The starting design was a helical minibinder of 63 residues directed against the pilus assembly protein PilZ from Desulfovibrio.

Target sequence: MNSFEFSIGGEESARRAFRAQVPGLEVWVAEHDAAYSVKDVSATGLAVQTQGKPFKEGQSVHLDMMISKRLFISQLPCKVVRVLASGVVAFDFLELDRRQEARLDKLVLEVQKRSIAKKRTGLEED

Starting design: SIPELLRLFRTRLEAAKRQGGIKAMQDTYLAFYKMVHKSGYSQAERERIMDGANEIFDEVAAQ

Backbone model:
Amino acid sequence: MNSFEFSIGGEESARRAFRAQVPGLEVWVAEHDAAYSVKDVSATGLAVQTQGKPFKEGQSVHLDMMISKRLFISQLPCKVVRVLASGVVAFDFLELDRRQEARLDKLVLEVQKRSIAKKRTGLEED
Amino acid sequence: SIPELLRLFRTRLEAAKRQGGIKAMQDTYLAFYKMVHKSGYSQAERERIMDGANEIFDEVAAQ
């Protein structure tokens, strides 16, 4: 992403829209006895890879977020906003409590900072 | 009780480390996580248990 590209809504909106890719990030769903790999996560939602259409659009679920098989954030309240033919499912977060929000913001910010630092390191390459 | 549950988890985790290192510890953690979530604990209780489990995991891994 071009770090100097501005949208209407300013730099804070662009940071809020940042979708982080986190190696080893999964969500576990108790009702399915299953975990799903997270393709990306932001301050407002996440997308997962699924098989066999385990979710329906409009469905509300709670997701346990795991990093490297360790619980990171429990019981994220989510709504399924899109189910793609590829099996990718997009969720919006519903109302998060303070602990959930703090941990989520920390994760997304950390990845965003690493992304900005990587761009600065690579500025001379193109 | 939650303290007794966590003492049992530590014992299993230490045995797992001796048997199969970090990978076996991760498998043990996942099994514990699933058991806790099927056991009828409240959300607050599950959070307390899993926070304790994460602390124990870090301690045992560092041994």
């Amino acid at each position: 992403m071009n770090s100097f590209e501005f949208s209407i809504g300013g730099e804070e909106s662009a940071r809020r829209a940042f979708r982080a890719q986190v190696p080893g990030l999964e969500v576990w769903v108790a009702e399915h006895d299953a975990a799903y790999s997270v393709k990306d996560v932001s301050a407002t939602g996440l997308a997962v890879q699924t098989q066999g259409k385990p979710f329906k659009e409009g469905q509300s679920v709670h997701l346990d977020m795991m990093i490297s098989k360790r619980l990171f954030i429990s019981q994220l309240p989510c709504k399924v906003v899109r189910v793609l033919a590829s099996g990718v499912v997009a969720f919006d977060f519903l109302e998060l409590d303070r602990r959930q929000e703090a941990r989520l913001d920390k994760l997304v910010l950390e990845v965003q900072k690493r992304s900005i630092a990587k761009k600065r390191t690579g500025l001379e390459e193109d | 009780s939650i303290p007794e549950l966590l003492r049992l988890f530590r014992t299993r985790l230490e045995a797992a480390k001796r048997q199969g290192g970090i990978k076996a510890m991760q498998d043990t953690y996942l099994a514990f996580y699933k058991m806790v979530h099927k056991s009828g604990y409240s959300q607050a209780e599950r959070e307390r248990i899993m926070d304790g489990a994460n602390e124990i995991f870090d301690e045992v891994a560092a041994q």

The design met the target with its second and third helices. On helix 2, Q26 rested against the target's K69, while Y29 lay against the target's K69 and R70 and hydrogen-bonded to the backbone of L71. One turn along, Y33 sat among the target's strand residues W28, D64, M66 and L71, with a hydrogen bond to D64, and the binder's K34 also leaned on W28.

On helix 3, M50 packed against the target's L71 and N54 hydrogen-bonded to that residue's backbone. The binder's F57 lay against the target's R70, which also formed a salt bridge with the binder's D58. At the near end of this helix, E47 and D51 both paired with the target's R99. E47 also hydrogen-bonded to the target's S74 and sat close to the like charge of its D97.

All structures and binding effects described here were computed, and none was measured. Each variant was built on the best design up to that point, called the current lead, and compared with it.

## Variant 1: Y29 and D51

Y29→R/D51→G was expected to be a much weaker binder than the starting design. No reliable bound structure emerged, so the explanation rests on what was removed. An arginine at 29 would replace an aromatic ring with a positive charge beside the target's K69 and R70. Glycine at 51 would give up the salt bridge to the target's R99 and could loosen helix 3. Either mutation might have been responsible, and neither was kept.

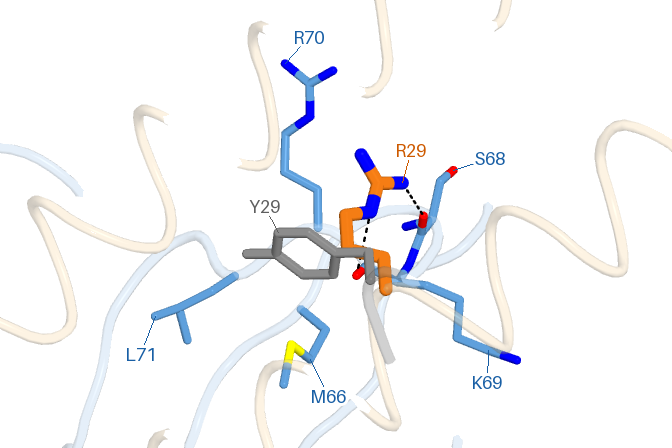
Y29→R near the target's M66, S68, K69, R70 and L71, with the old side chain in gray, the new one in orange and target residues in blue. Dashes in these pictures mark polar contacts in a single prediction; the discussion ignores those that don't recur across predictions.

## Variant 2: Y33 and F57

Y33→V/F57→E scored about level with the starting design. Valine only grazed the target's W28, losing the tyrosine's broad packing and its hydrogen bond to D64. Glutamate at 57 exchanged packing on the target's R70 for a salt bridge with it, and the binder's N54 came to rest on R70 too. A gain at one site may have offset a loss at the other, or both may have mattered little. The lead was unchanged.

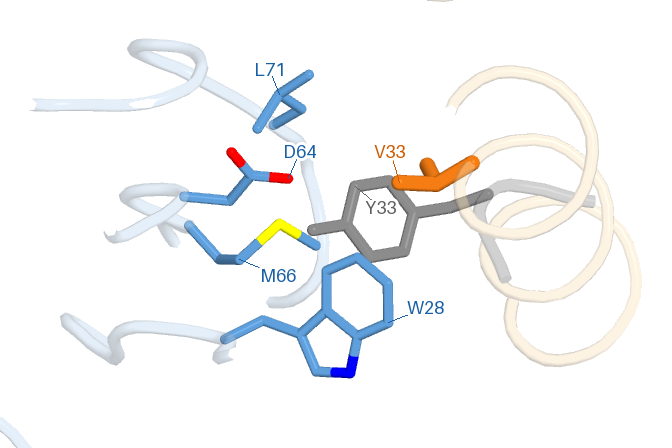
Y33→V with the target's W28, D64, M66 and L71.

## Variant 3: N54

The single mutation N54→T scored below the current lead. Asparagine had hydrogen-bonded to the backbone of the target's L71, whereas threonine made only glancing contact with R70 and L71. Threonine is polar too, but it is shorter and branches close to the main chain, so it probably could not reach the same partner. New packing of the binder's Y29 on L71 did not make up the difference, and N54 stayed.

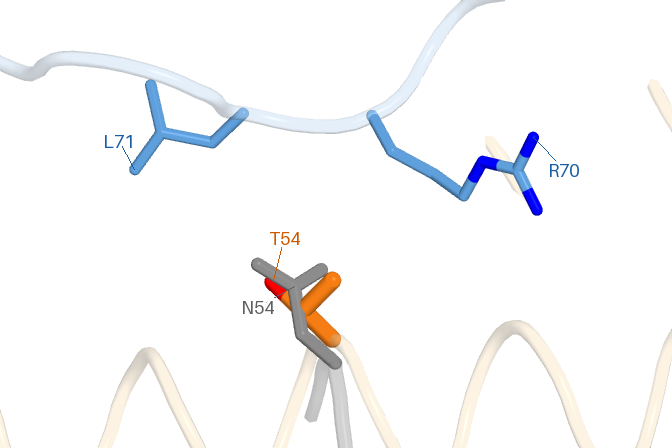
N54→T beside the target's R70 and L71.

## Variant 4: Y29

With Y29→W, the design was expected to be a far weaker binder, and its placement on the target became uncertain. Tryptophan kept the position aromatic, but it has a larger ring system and lacks the hydroxyl with which tyrosine could bond to the backbone of the target's L71. Because this mutation came alone, it suggested that the site depended on tyrosine's particular shape and hydrogen bonding. The tyrosine was retained.

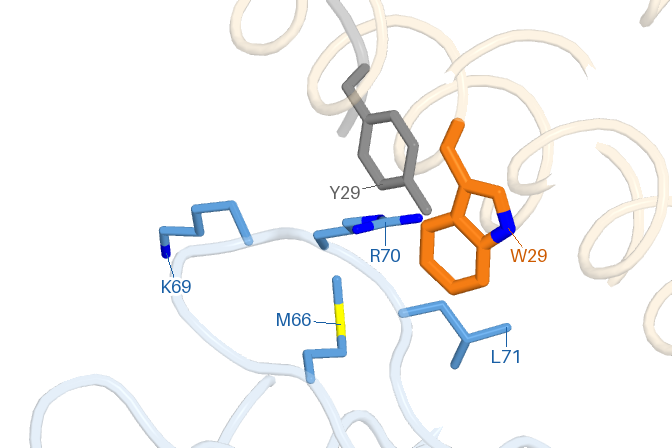
Y29→W among the target's M66, K69, R70 and L71.

## Variant 5: L30 and K34

L30→D/K34→V scored far below the current lead. The prediction settled on no clear binding arrangement. The binder's L30 had only brushed the target's M66, but an aspartate there would bring a charge close to a nonpolar surface. Valine at 34 would lack the long lysine chain that had lain on the target's W28. Both mutations also introduced residues less suited to a helix. Their effects could not be separated, and both were dropped.

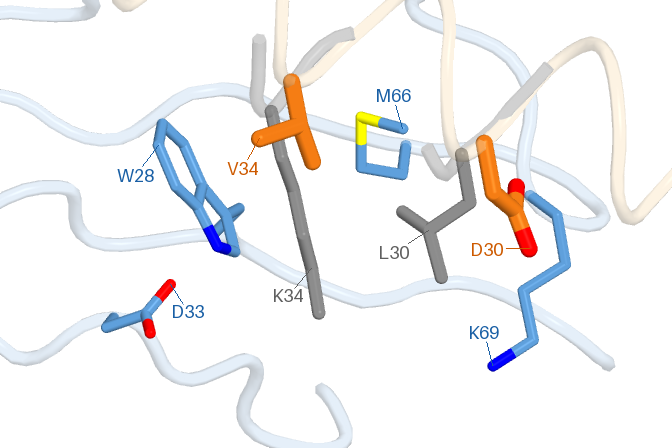
L30→D/K34→V with the target's W28, D33, M66 and K69.

## Variant 6: Q43 and E47

A weaker binder was expected from Q43→S/E47→S. Glutamine at 43 had lightly touched the target's S74, Q75 and Q100, and serine held no lasting contact. At 47, serine still hydrogen-bonded to the target's R99, but the salt bridge and the bond to S74 were gone. The mutation also removed a negative charge from beside the target's D97, yet any relief was apparently outweighed by the losses at these two positions. The variant was set aside.

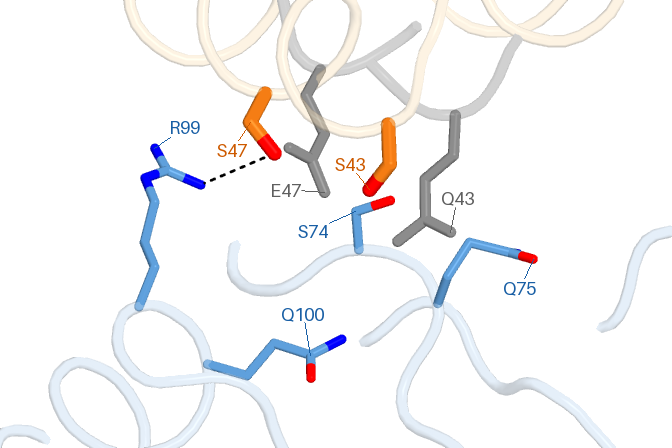
Q43→S/E47→S near the target's S74, Q75, R99 and Q100.

## Variant 7: Q43 and F57

Q43→L/F57→L scored much the same as the current lead. Leucine at 43 packed on the target's Q75, and leucine at 57 took over the contact with the target's R70, which the binder's N54 now also touched. An aromatic ring at 57 therefore seemed dispensable, at least in this pairing, perhaps because leucine can also lie along the hydrocarbon part of an arginine. Neither mutation was carried forward.

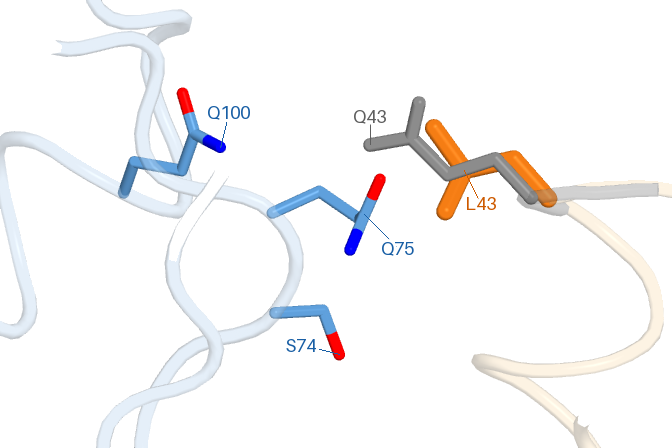
Q43→L beside the target's S74, Q75 and Q100.

## Variant 8: E47 and F57

E47→F/F57→V fell far below the current lead in score. It gave no dependable model of the complex. Phenylalanine at 47 would put a bulky, nonpolar ring where glutamate had engaged the target's S74 and R99, and the short valine at 57 might not reach the target's R70. The earlier tolerance at 57 made position 47 the likelier cause, although valine was not tested alone. The starting design remained the lead.

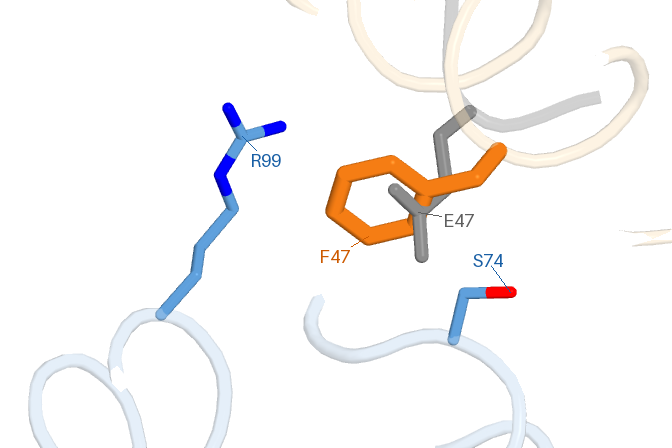
E47→F near the target's S74 and R99.

## Variant 9: M50 and N54

M50→V/N54→D was expected to be a weaker binder than the current lead. Valine still packed on the target's L71. Aspartate at 54 formed a salt bridge and a backbone hydrogen bond with the target's R70, but the bond to the L71 backbone disappeared. Elsewhere, the binder's D27 paired with the target's K69, and its L30 packed on M66.

These additions did not yield a better design. Aspartate lacks asparagine's hydrogen-bond donor, and losing the L71 bond was a feature shared with N54→T, though the smaller residue at 50 may also have contributed. The pair was not kept.

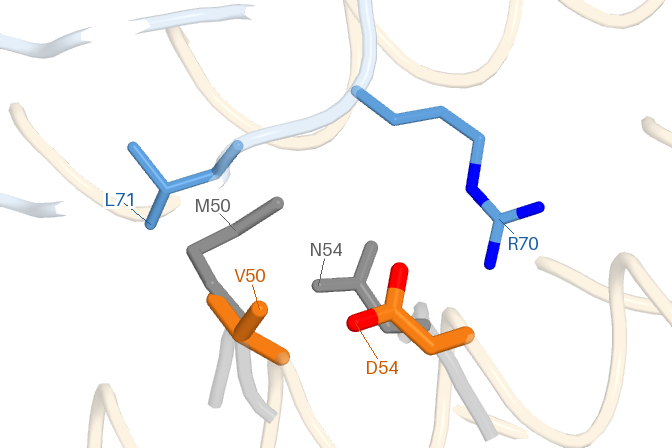
M50→V/N54→D with the target's R70 and L71.

## Variant 10: S39 and F57

S39→A/F57→W scored above the starting design. Tryptophan lay against the target's R70 as phenylalanine had, and its broader, electron-rich ring may have suited the arginine better. Position 39 had no steady contact with the target before or after, although alanine could have stabilized the end of helix 2. The gain belonged to the pair, which became part of the new lead.

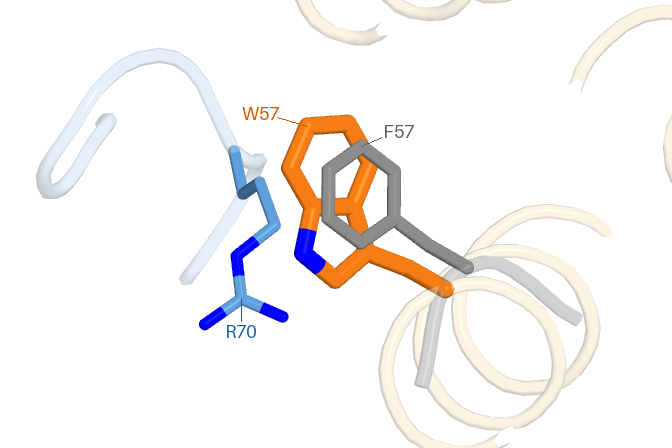
F57→W against the target's R70.

## Variant 11: Q26 and H37

Built on that lead, Q26→E/H37→R was expected to be a stronger binder. The contacts changed little: residue 26 still packed on the target's K69, and residue 37 on the target's A30. Glutamate placed a negative charge beside the lysine, and arginine brought a positive one toward a region containing the target's D64. Better charge complementarity was thus a plausible reason, although neither residue formed a salt bridge. Both mutations were carried forward.

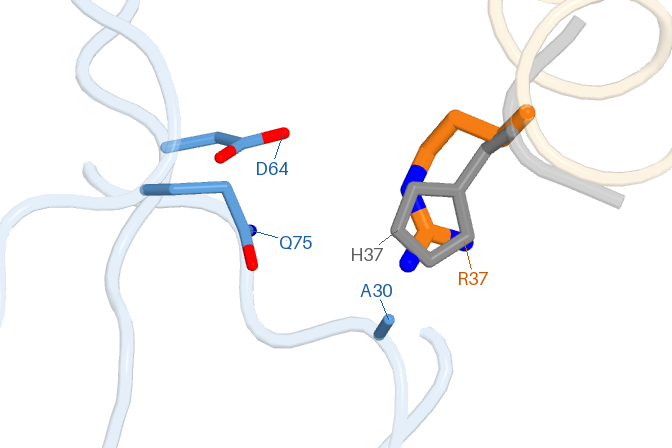
H37→R near the target's A30, D64 and Q75.

## Variant 12: E26 and R37

E26→L/R37→E scored far below the current lead. How it would sit on the target could not be predicted with confidence. Leucine removed the negative charge beside the target's K69, and glutamate reversed the charge at 37, where it might be repelled by the target's D64. This fitted the electrostatic reading of the previous variant without showing which position mattered more. E26 and R37 were retained.

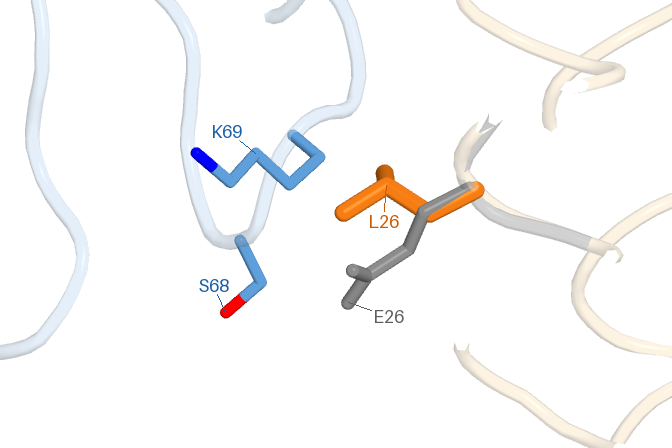
E26→L near the target's S68 and K69, with the variant laid onto the earlier design's pose.

## Variant 13: K23

K23→E left the score essentially unchanged. Neither lysine nor glutamate at this helix 2 position kept in contact with the target, which probably explained why even a charge reversal had so little effect. The lead kept its lysine.

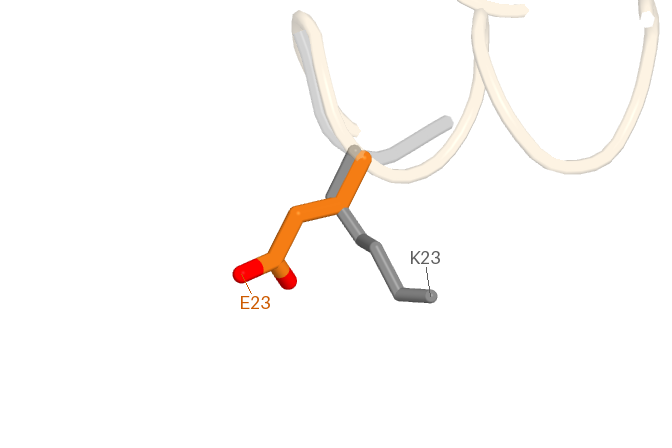
K23→E, with no target residue close enough to be drawn.

## Variant 14: Y29 and N54

The double mutant Y29→K/N54→I was expected to be a much weaker binder. No convincing complex was obtained. It removed both of the side chains that had hydrogen-bonded to the backbone of the target's L71. Isoleucine cannot make such a bond, and lysine would add a positive charge beside the target's K69 and R70. The result agreed with earlier losses at both positions, and the lead stood.

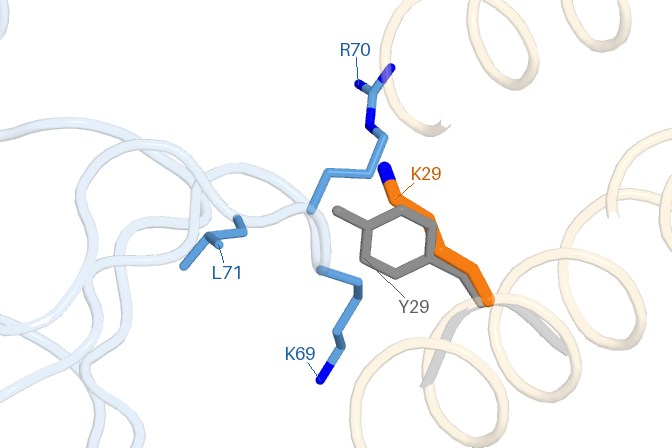
Y29→K near the target's K69, R70 and L71, with the variant laid onto the earlier design's pose.

## Variant 15: S42

S42→T scored above the current lead. This residue sat in the loop between helices 2 and 3 and made no steady contact with the target in either form, while the binder's R37 lost its packing on the target's A30. These contacts did not explain the gain. Threonine may have subtly altered the loop or the start of helix 3, and the variant became the lead.

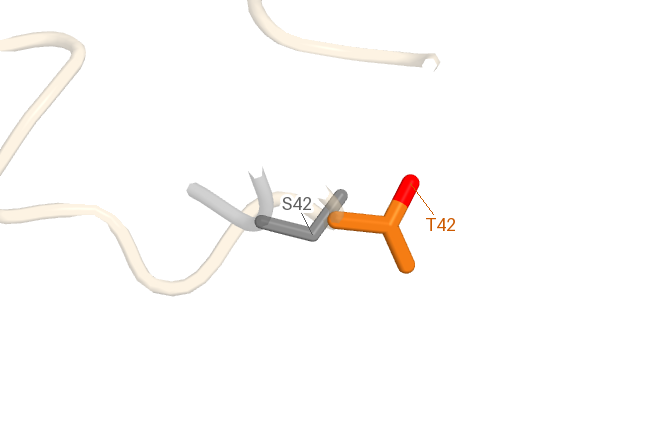
S42→T, with no target residue near enough to be shown.

## Variant 16: L8 and K23

L8→A/K23→E was expected to be a weaker binder than the current lead. Neither position had a lasting contact with the target, before or after. Even so, the binder's R37 stopped packing on the target's W28, and its Q43 lost a hydrogen bond to the target's D97, suggesting an indirect effect. The earlier neutral result for K23→E pointed toward the mutation in helix 1. Neither was adopted.

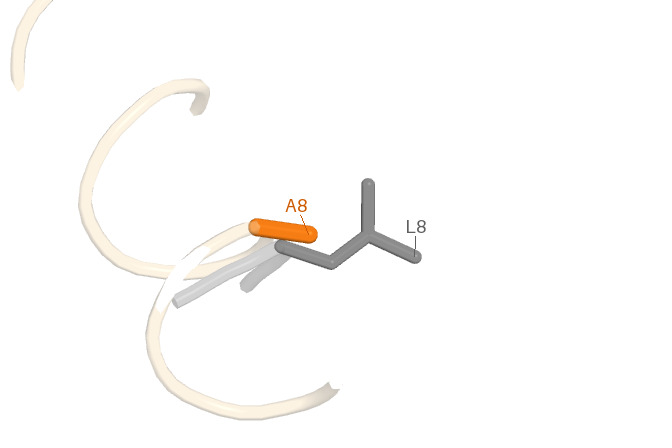
L8→A from the double mutant, with no target residue within drawing range.

## Variant 17: L8

On its own, L8→A also scored below the current lead, so this mutation was enough to cause a decline. Position 8 again lay away from the interface, and target contacts offered no explanation. Leucine may have helped helix 1 support the two binding helices in a way that the smaller alanine could not. L8 was kept.

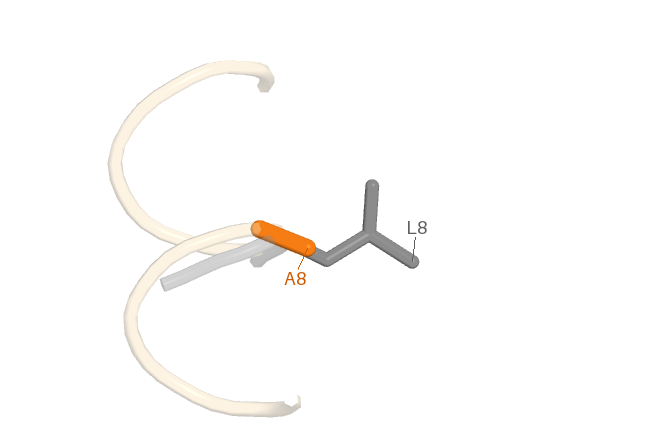
L8→A as a single mutation, with no target residue close enough to appear.

## The final design

The best design was variant 15, carrying Q26→E/H37→R/S39→A/S42→T/F57→W. It was expected to be a far stronger binder than the starting design, and its interface was predicted with confidence.

Final design: SIPELLRLFRTRLEAAKRQGGIKAMEDTYLAFYKMVRKAGYTQAERERIMDGANEIWDEVAAQ

The original contacts around the target's R70 and L71 persisted. In the final model, the binder's L30 and R37 joined Y33 and K34 on the target's W28. K34 also formed a salt bridge with the target's D33, Q43 hydrogen-bonded to the target's D97, and D51 paired with both R99 and R103 of the target.

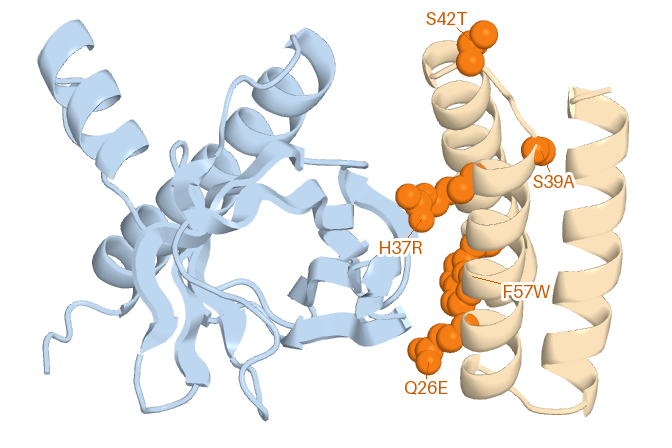
The whole final complex, with the target in pale blue, the binder in pale orange and side chains that differ from the starting design as orange spheres.

## What this target wants from a binder

The predictions favored, above all, tyrosine at binder position 29 and asparagine at 54, each hydrogen-bonded to the backbone of the target's L71. Every variant that altered either one scored lower, including a single mutation at each. Around them, M50 packed on L71 and Y33 covered the target's W28, D64 and M66, although Y33 could be replaced without net loss when position 57 became glutamate.

They also favored acidic side chains facing the target's basic ones: E26 near K69, E47 and D51 at R99, and D58 at R70, the last of which was never varied. Position 37 appeared to suit arginine. Position 57 tolerated several kinds of side chain against the target's R70, with tryptophan present in the best design. These preferences rested on paired mutations and were correspondingly less certain.

The predictions argued against bulkier or positively charged residues at 29, and against giving up the backbone bond at 54, even for a salt bridge. Variants with an acid at 30 or 37, or without one at 47 or 51, also fared poorly, though each carried a second mutation. Away from the interface, the predictions favored leucine over alanine at 8 and threonine over serine at 42.